Nanobody design against a gammaproteobacterial toxin

A lone aspartate sits among the arginines of this binding site, on a toxin from Gammaproteobacteria. Around it, helices supply charged and leucine side chains, and a strand adds a phenylalanine and a valine. Every structure and every verdict on binding here came from computation, and none from measurement.

Target sequence: MRFNVSREALEDLRAIGRYTQKIWGAAQRRKYLNGLDERFRFLATNPLISPLRAEFSPPVRIHHHDSHLIVYLVEDTHITIIRVLHGSMDIEAHLDN

Starting nanobody: QVQLQESGGGLVMTGGSLRLSCAVSGRTRSINSVAWFRQAPGKEREFVSGMNWFYGSTYSADSVKDRFTISRDKTKNTVYLQMNSLKPEDTAVYYCAALTLFIENAFSDEEFYLYWGQGTQVTVSS

Predicted starting complex, target first:
């Protein structure tokens, strides 16, 4: 199945790209964003690999990738990447509001 | 990993035509889309027209969709921008860029294009 990226996750990716480039340069930005993209494709092919976290509303799946958490939903024909959050972030603060 | 080289820019009169070329090399199998962006003096860089690398579907900004056509020569890994009915406001540096991320709803967002050519100047005189 394919993946879609929410508007909020697109903004998360823009921020990650800008920060990565500022601190480590363009080559690292390319490497990191390509890595996230490969992971999104992996999750689309293995959508149930991460457990459903019913304590969130709506329930989501969370997959760790390097320093970030990929928050996603499994839908009928695709997955949707909802957020890409830094691993130190309070997940509830960024999802339930 | 992906290299892009633009050519075909120059000076042209209002109402004239130009064809820009973008030679694409390197790891071309990783390419999702190739697109043209432009930056006029004092303005932010903006999306012009793009093409899915394998399926050939195209998308263009509303301001140019009736006048500019993007196409590709698969045998040469070259993408073209045919610009017709040129206006002074089309004056800009034109950049060719490759989208290697498979985030399709970002195809017009320059921040997700990770590989860029150096640009070619197009000047449209009155």

Residues are numbered sequentially along each chain, without an antibody scheme. The starting design met the target through CDR3, with binder residues 100 to 105 running from the target's N34 and D37 to the strand, and 109 to 115 lying against the helices. Each step changed the current lead, the best design up to then, and was compared with it.

1. With L101Y and Y115D, the design was predicted to bind worse. L101 had rested against the target's L33, N34 and D37, and Y115 against its R30. The variant could not be placed reliably, so neither change could be singled out, and the starting design remained the current lead.

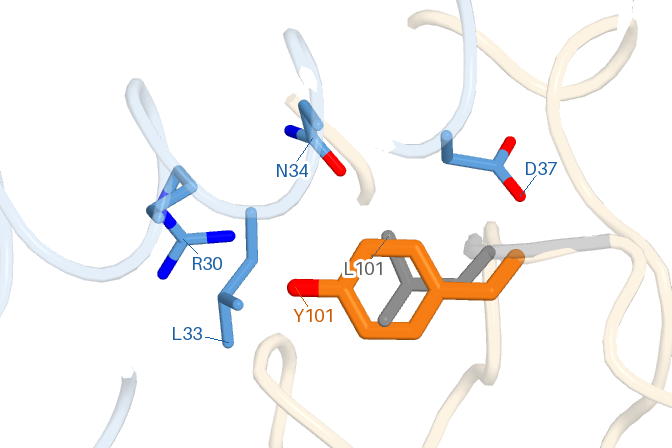
L101Y near target R30, L33, N34 and D37, with the old side chain gray, the new one orange and target residues blue. The close-ups each come from a single predicted structure, whose polar contacts are dashed; the text counts only contacts that most of the models share.

2. I103T and L114M together made the modelled interface deteriorate. I103 had covered the target's F3 and V5, whereas the smaller, more polar threonine reached only F3. Methionine kept leucine's contacts with target R30 and L33. Poorer cover of the hydrophobic strand was a plausible cause, though not an isolated one, and both changes were dropped.

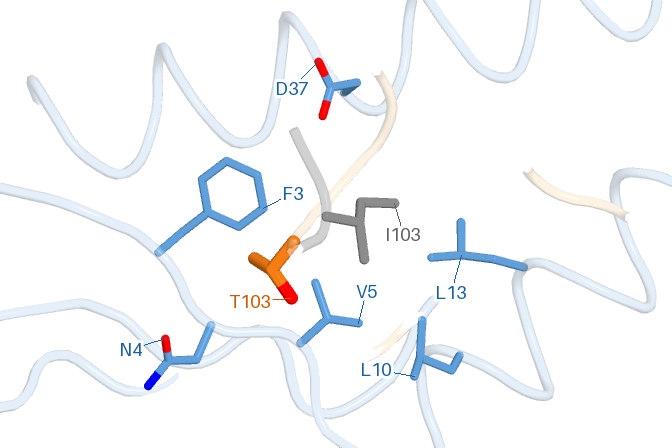
I103T with target F3, V5, L10 and L13.

3. Next came E104T and N105Q, and predicted affinity rose. Threonine gave up E104's salt bridge to the target's R2, so that bridge was evidently dispensable. The longer glutamine kept asparagine's hydrogen bond to the backbone of target V5 and also leaned against that residue. Both changes entered the current lead, with the credit undivided.

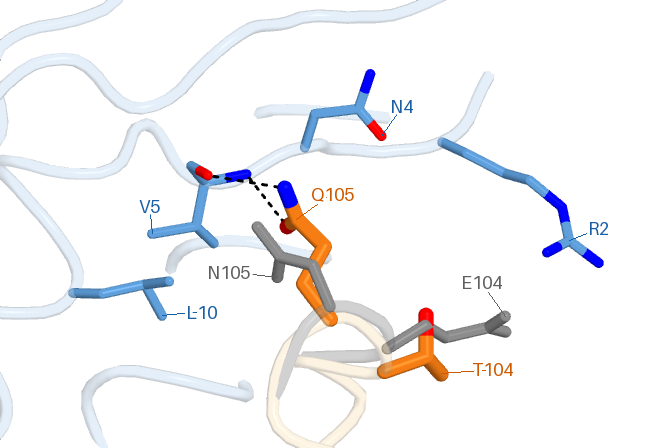
N105Q and E104T with target R2, N4 and V5.

4. F102H was computed to be favorable. Phenylalanine had lain against the target's F3, D37 and R41, with a backbone hydrogen bond to D37. Histidine kept all of this and added side-chain hydrogen bonds to D37 and R41. A ring with polar atoms probably suited these charged neighbors better, and the change was carried forward.

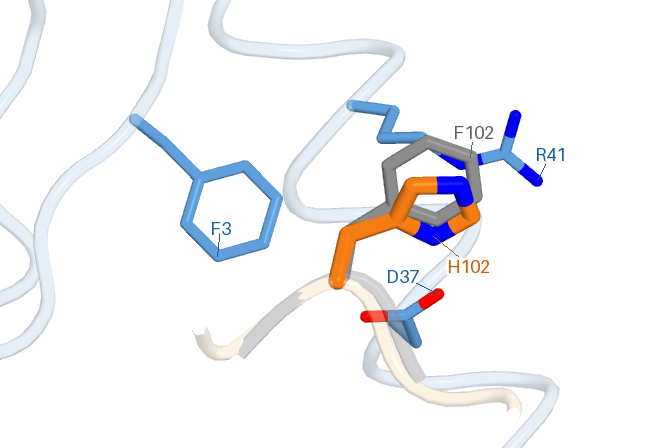
F102H with target F3, D37 and R41.

5. L114I came out far behind in the prediction. Leucine had touched both R30 and L33 on the target, but isoleucine touched only R30. The two are isomers, and branching closer to the backbone may have cost the reach to L33. Leucine stayed.

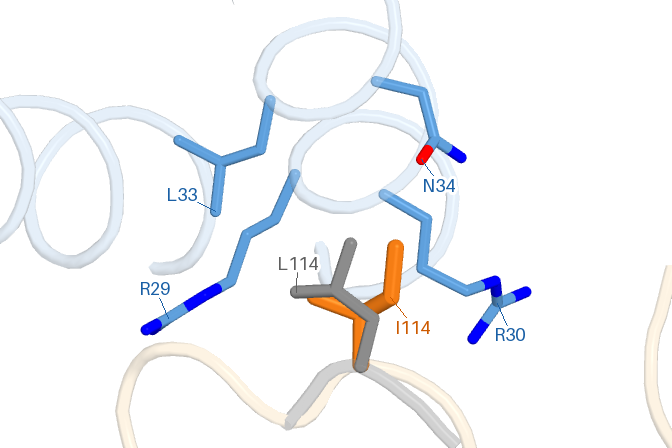
L114I with target R30 and L33.

6. The pair T100R and H102S was predicted to bind much worse. T100 had only grazed the target's N34 and D37, while H102 had hydrogen-bonded to D37 and R41. No dependable pose emerged. Losing the ring or adding a long cation near an arginine-rich surface could each have hurt, and neither change was kept.

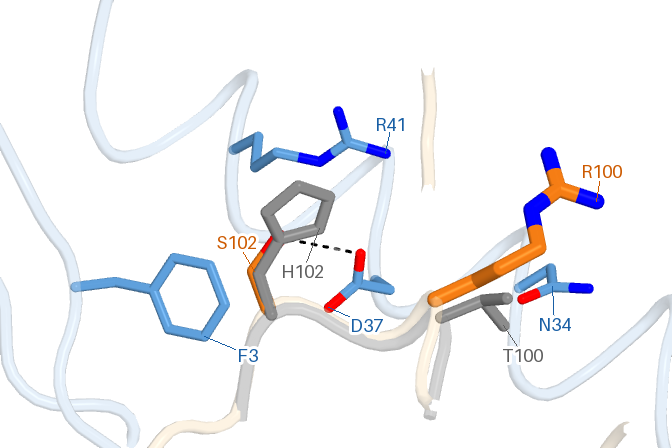
H102S and T100R with target F3, N34, D37 and R41.

7. With N32Y and F112L, the modelled interface improved. Binder position 32, in CDR1, had no lasting target contact before or after. At 112, leucine kept phenylalanine's contacts with target L10 and R14 but lost L13, while the binder's T100 regained a hydrogen bond to target N34. These contacts did not clearly explain the gain. Both changes joined the current lead.

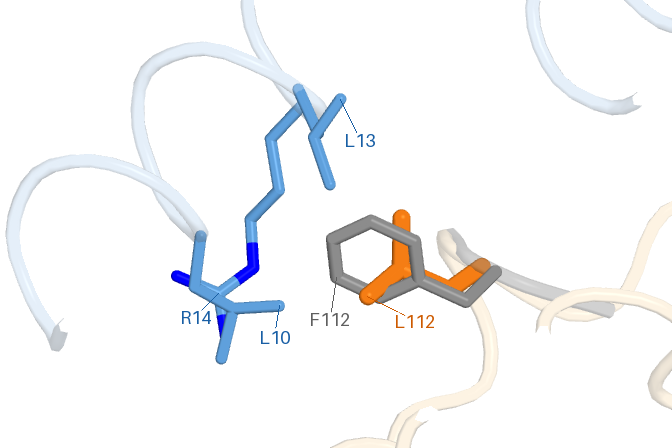
F112L with target L10, L13 and R14.

8. Predicted affinity fell sharply with T100V and H102Q. Valine, lacking threonine's hydroxyl, lost the hydrogen bond to target N34. Glutamine kept the backbone bond to target D37 and contact with R41, but lost histidine's side-chain bond to D37 and its packing against F3 and D37. Either loss could have mattered, and the pair was discarded.

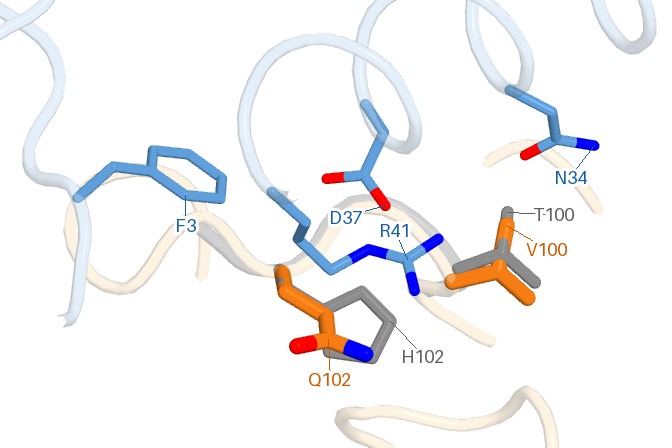
H102Q and T100V with target F3, N34, D37 and R41.

9. H102N with L114M was computed to be strongly unfavorable. Asparagine retained the target's F3 and the backbone bond to D37, but lost R41 and the side-chain bond to D37. Methionine still reached target R30 and L33, adding R29 and a backbone hydrogen bond to R30. The losses pointed toward position 102, without proving it, and the current lead stood.

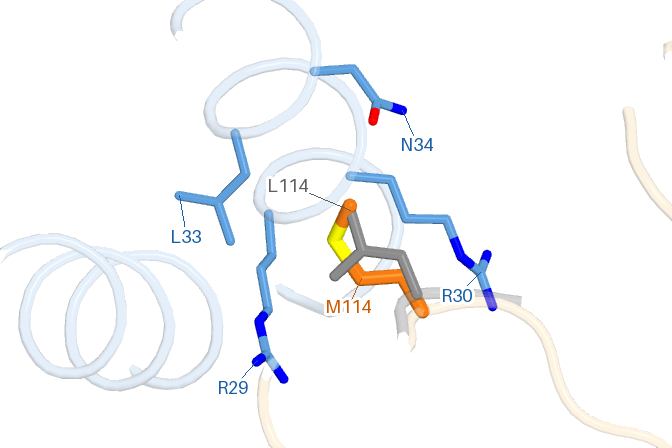
L114M with target R29, R30 and L33.

10. L101F made the modelled interface deteriorate badly. Leucine had sat against the target's L33 and D37, and phenylalanine additionally reached L13, L36 and F40. However, the binder's H102 stopped packing against D37, and its L112 lost target R14. The larger ring may have pushed the loop out of position, and it was not adopted.

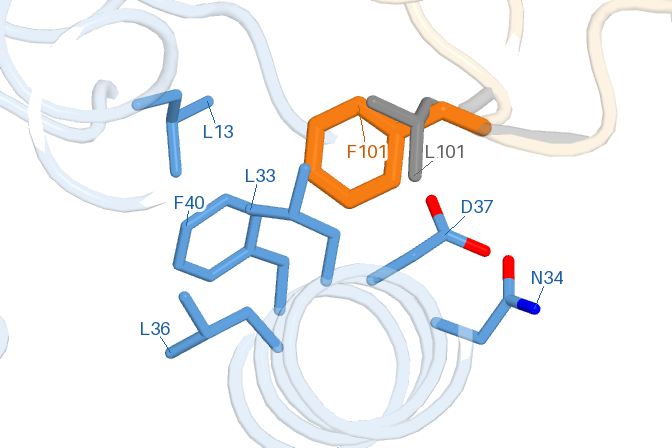
L101F with target L13, L33, L36, D37 and F40.

11. E111I and L114H left the design far behind in the prediction. Isoleucine spread over the target's R14, G17, R18 and R29 but could not keep glutamate's salt bridge to R18. Histidine preserved leucine's contacts and hydrogen-bonded to target N34, while the binder's T100 lost its own bond there and L112 left target L10 and R14. The new contacts apparently did not compensate, so both changes were dropped.

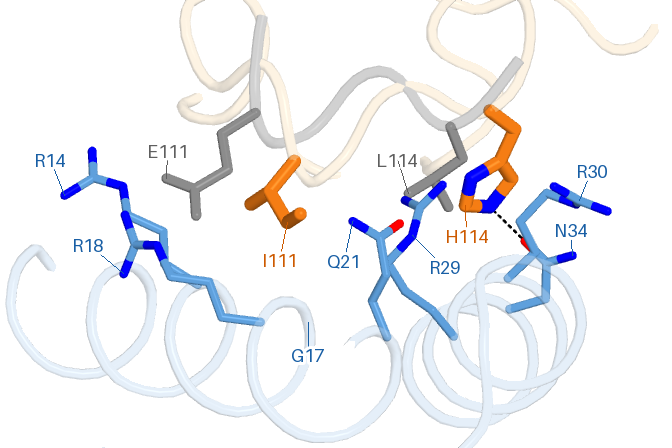
E111I and L114H with target R14, G17, R18, R29, R30 and N34.

12. For I103W, predicted affinity fell steeply. Tryptophan kept isoleucine's contacts with target F3 and V5, extended to L10, L13, D37 and F40, and hydrogen-bonded to D37. Meanwhile the binder's H102 lost its packing against F3, D37 and R41. The bulky ring seemed to gain ground at its neighbor's expense, and isoleucine stayed.

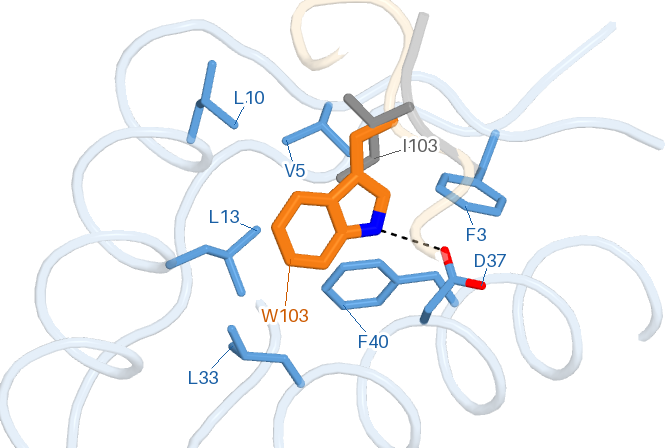
I103W with target F3, V5, L10, L13, D37 and F40.

13. The T100F variant was predicted to bind far worse. Phenylalanine lay against the target's N34, where threonine had made a hydrogen bond, and the binder's Y115 lost its bond to N34 as well. That amide probably preferred polar partners to a nonpolar ring, and threonine was retained.

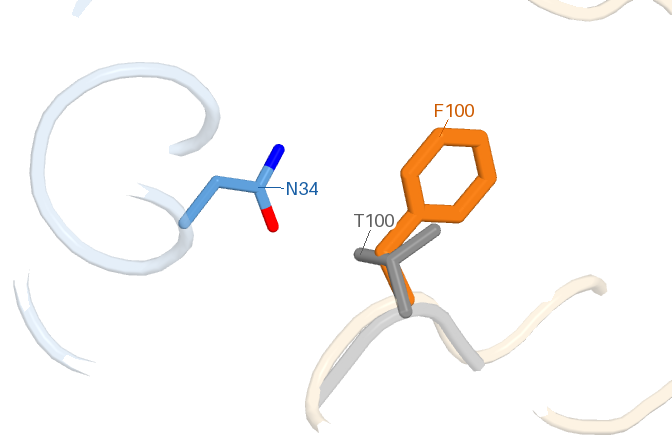
T100F with target N34.

14. Under D109N and L114N, the modelled interface deteriorated markedly. Neutralizing D109 removed its salt bridge to target R14, although the binder's E111 formed one instead. N114 hydrogen-bonded to target R29 and kept R30, but lost leucine's contact with L33. Lost charge and lost hydrophobic cover were both plausible causes, and neither change was kept.

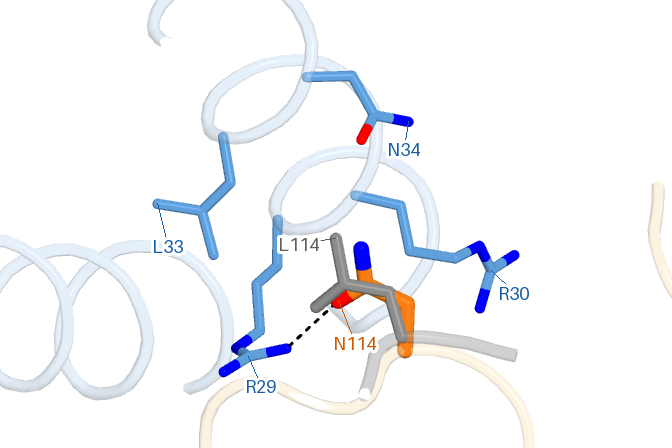
L114N with target R29, R30 and L33.

15. L101D was computed to be highly unfavorable. Leucine had lain against the target's L33 and D37, and with aspartate the binder found no reliable placement. A carboxylate there would presumably face both a hydrophobic side chain and a like charge. The current lead was unchanged.

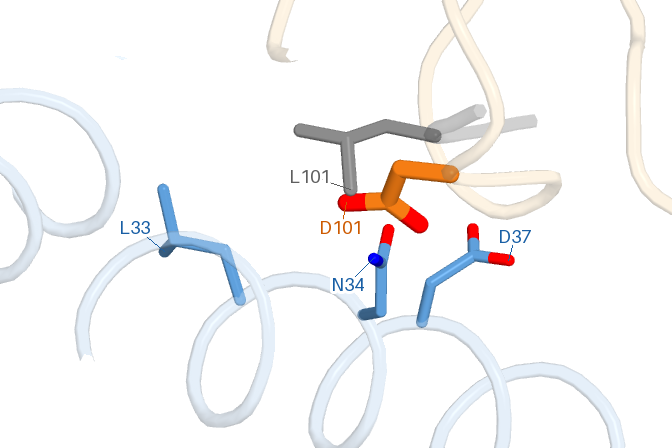
L101D laid onto the earlier design's pose, with target L33, N34 and D37.

16. E111T came out far behind in the prediction. Threonine kept glutamate's contact with target R14 and its backbone bond to R29, but lost the salt bridge to R18. The binder's L112 also left target L10 and R14, and T100 lost its bond to N34. Isoleucine at 111 had been accompanied by the same losses, suggesting that the charge helped hold the loop in place. Glutamate stayed.

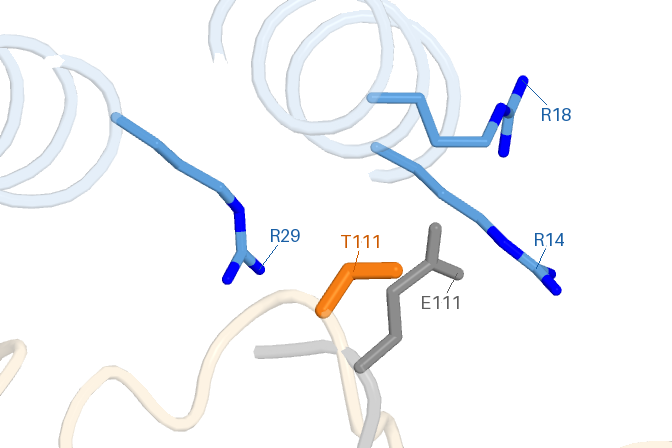
E111T with target R14, R18 and R29.

The best design overall was the one from step 7, carrying N32Y, F102H, E104T, N105Q and F112L. It was predicted to bind far better than the start, with a confidently modelled interface.

Final nanobody: QVQLQESGGGLVMTGGSLRLSCAVSGRTRSIYSVAWFRQAPGKEREFVSGMNWFYGSTYSADSVKDRFTISRDKTKNTVYLQMNSLKPEDTAVYYCAALTLHITQAFSDEELYLYWGQGTQVTVSS

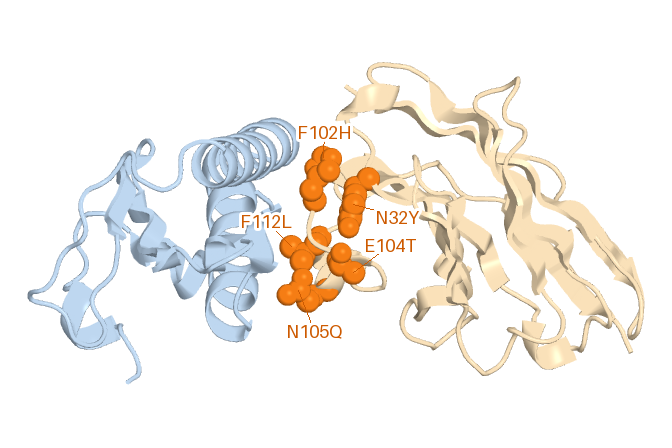
The final complex, with the target pale blue, the binder pale orange and side chains that differ from the start as orange spheres.

Against this target, the predictions favored a CDR3 with moderate-sized hydrophobic side chains and well-placed polar ones. Histidine at binder position 102 suited the target's D37 and R41. Leucines at 101 and 114 covered target L33, isoleucine at 103 covered F3 and V5, and leucine at 112 met L10 and R14. The binder's D109 and E111 paired with target R14 and R18, its T100 and Y115 hydrogen-bonded to N34, and its Q105 bonded to the backbone of V5. The support for D109, Q105, L112 and Y115 came only from paired changes.

The predictions argued against large aromatics at 100, 101 and 103, an acid at 101, isoleucine at 114 and removing the charge at 111. Extra contacts were a poor guide when they came at the cost of those made by neighboring residues.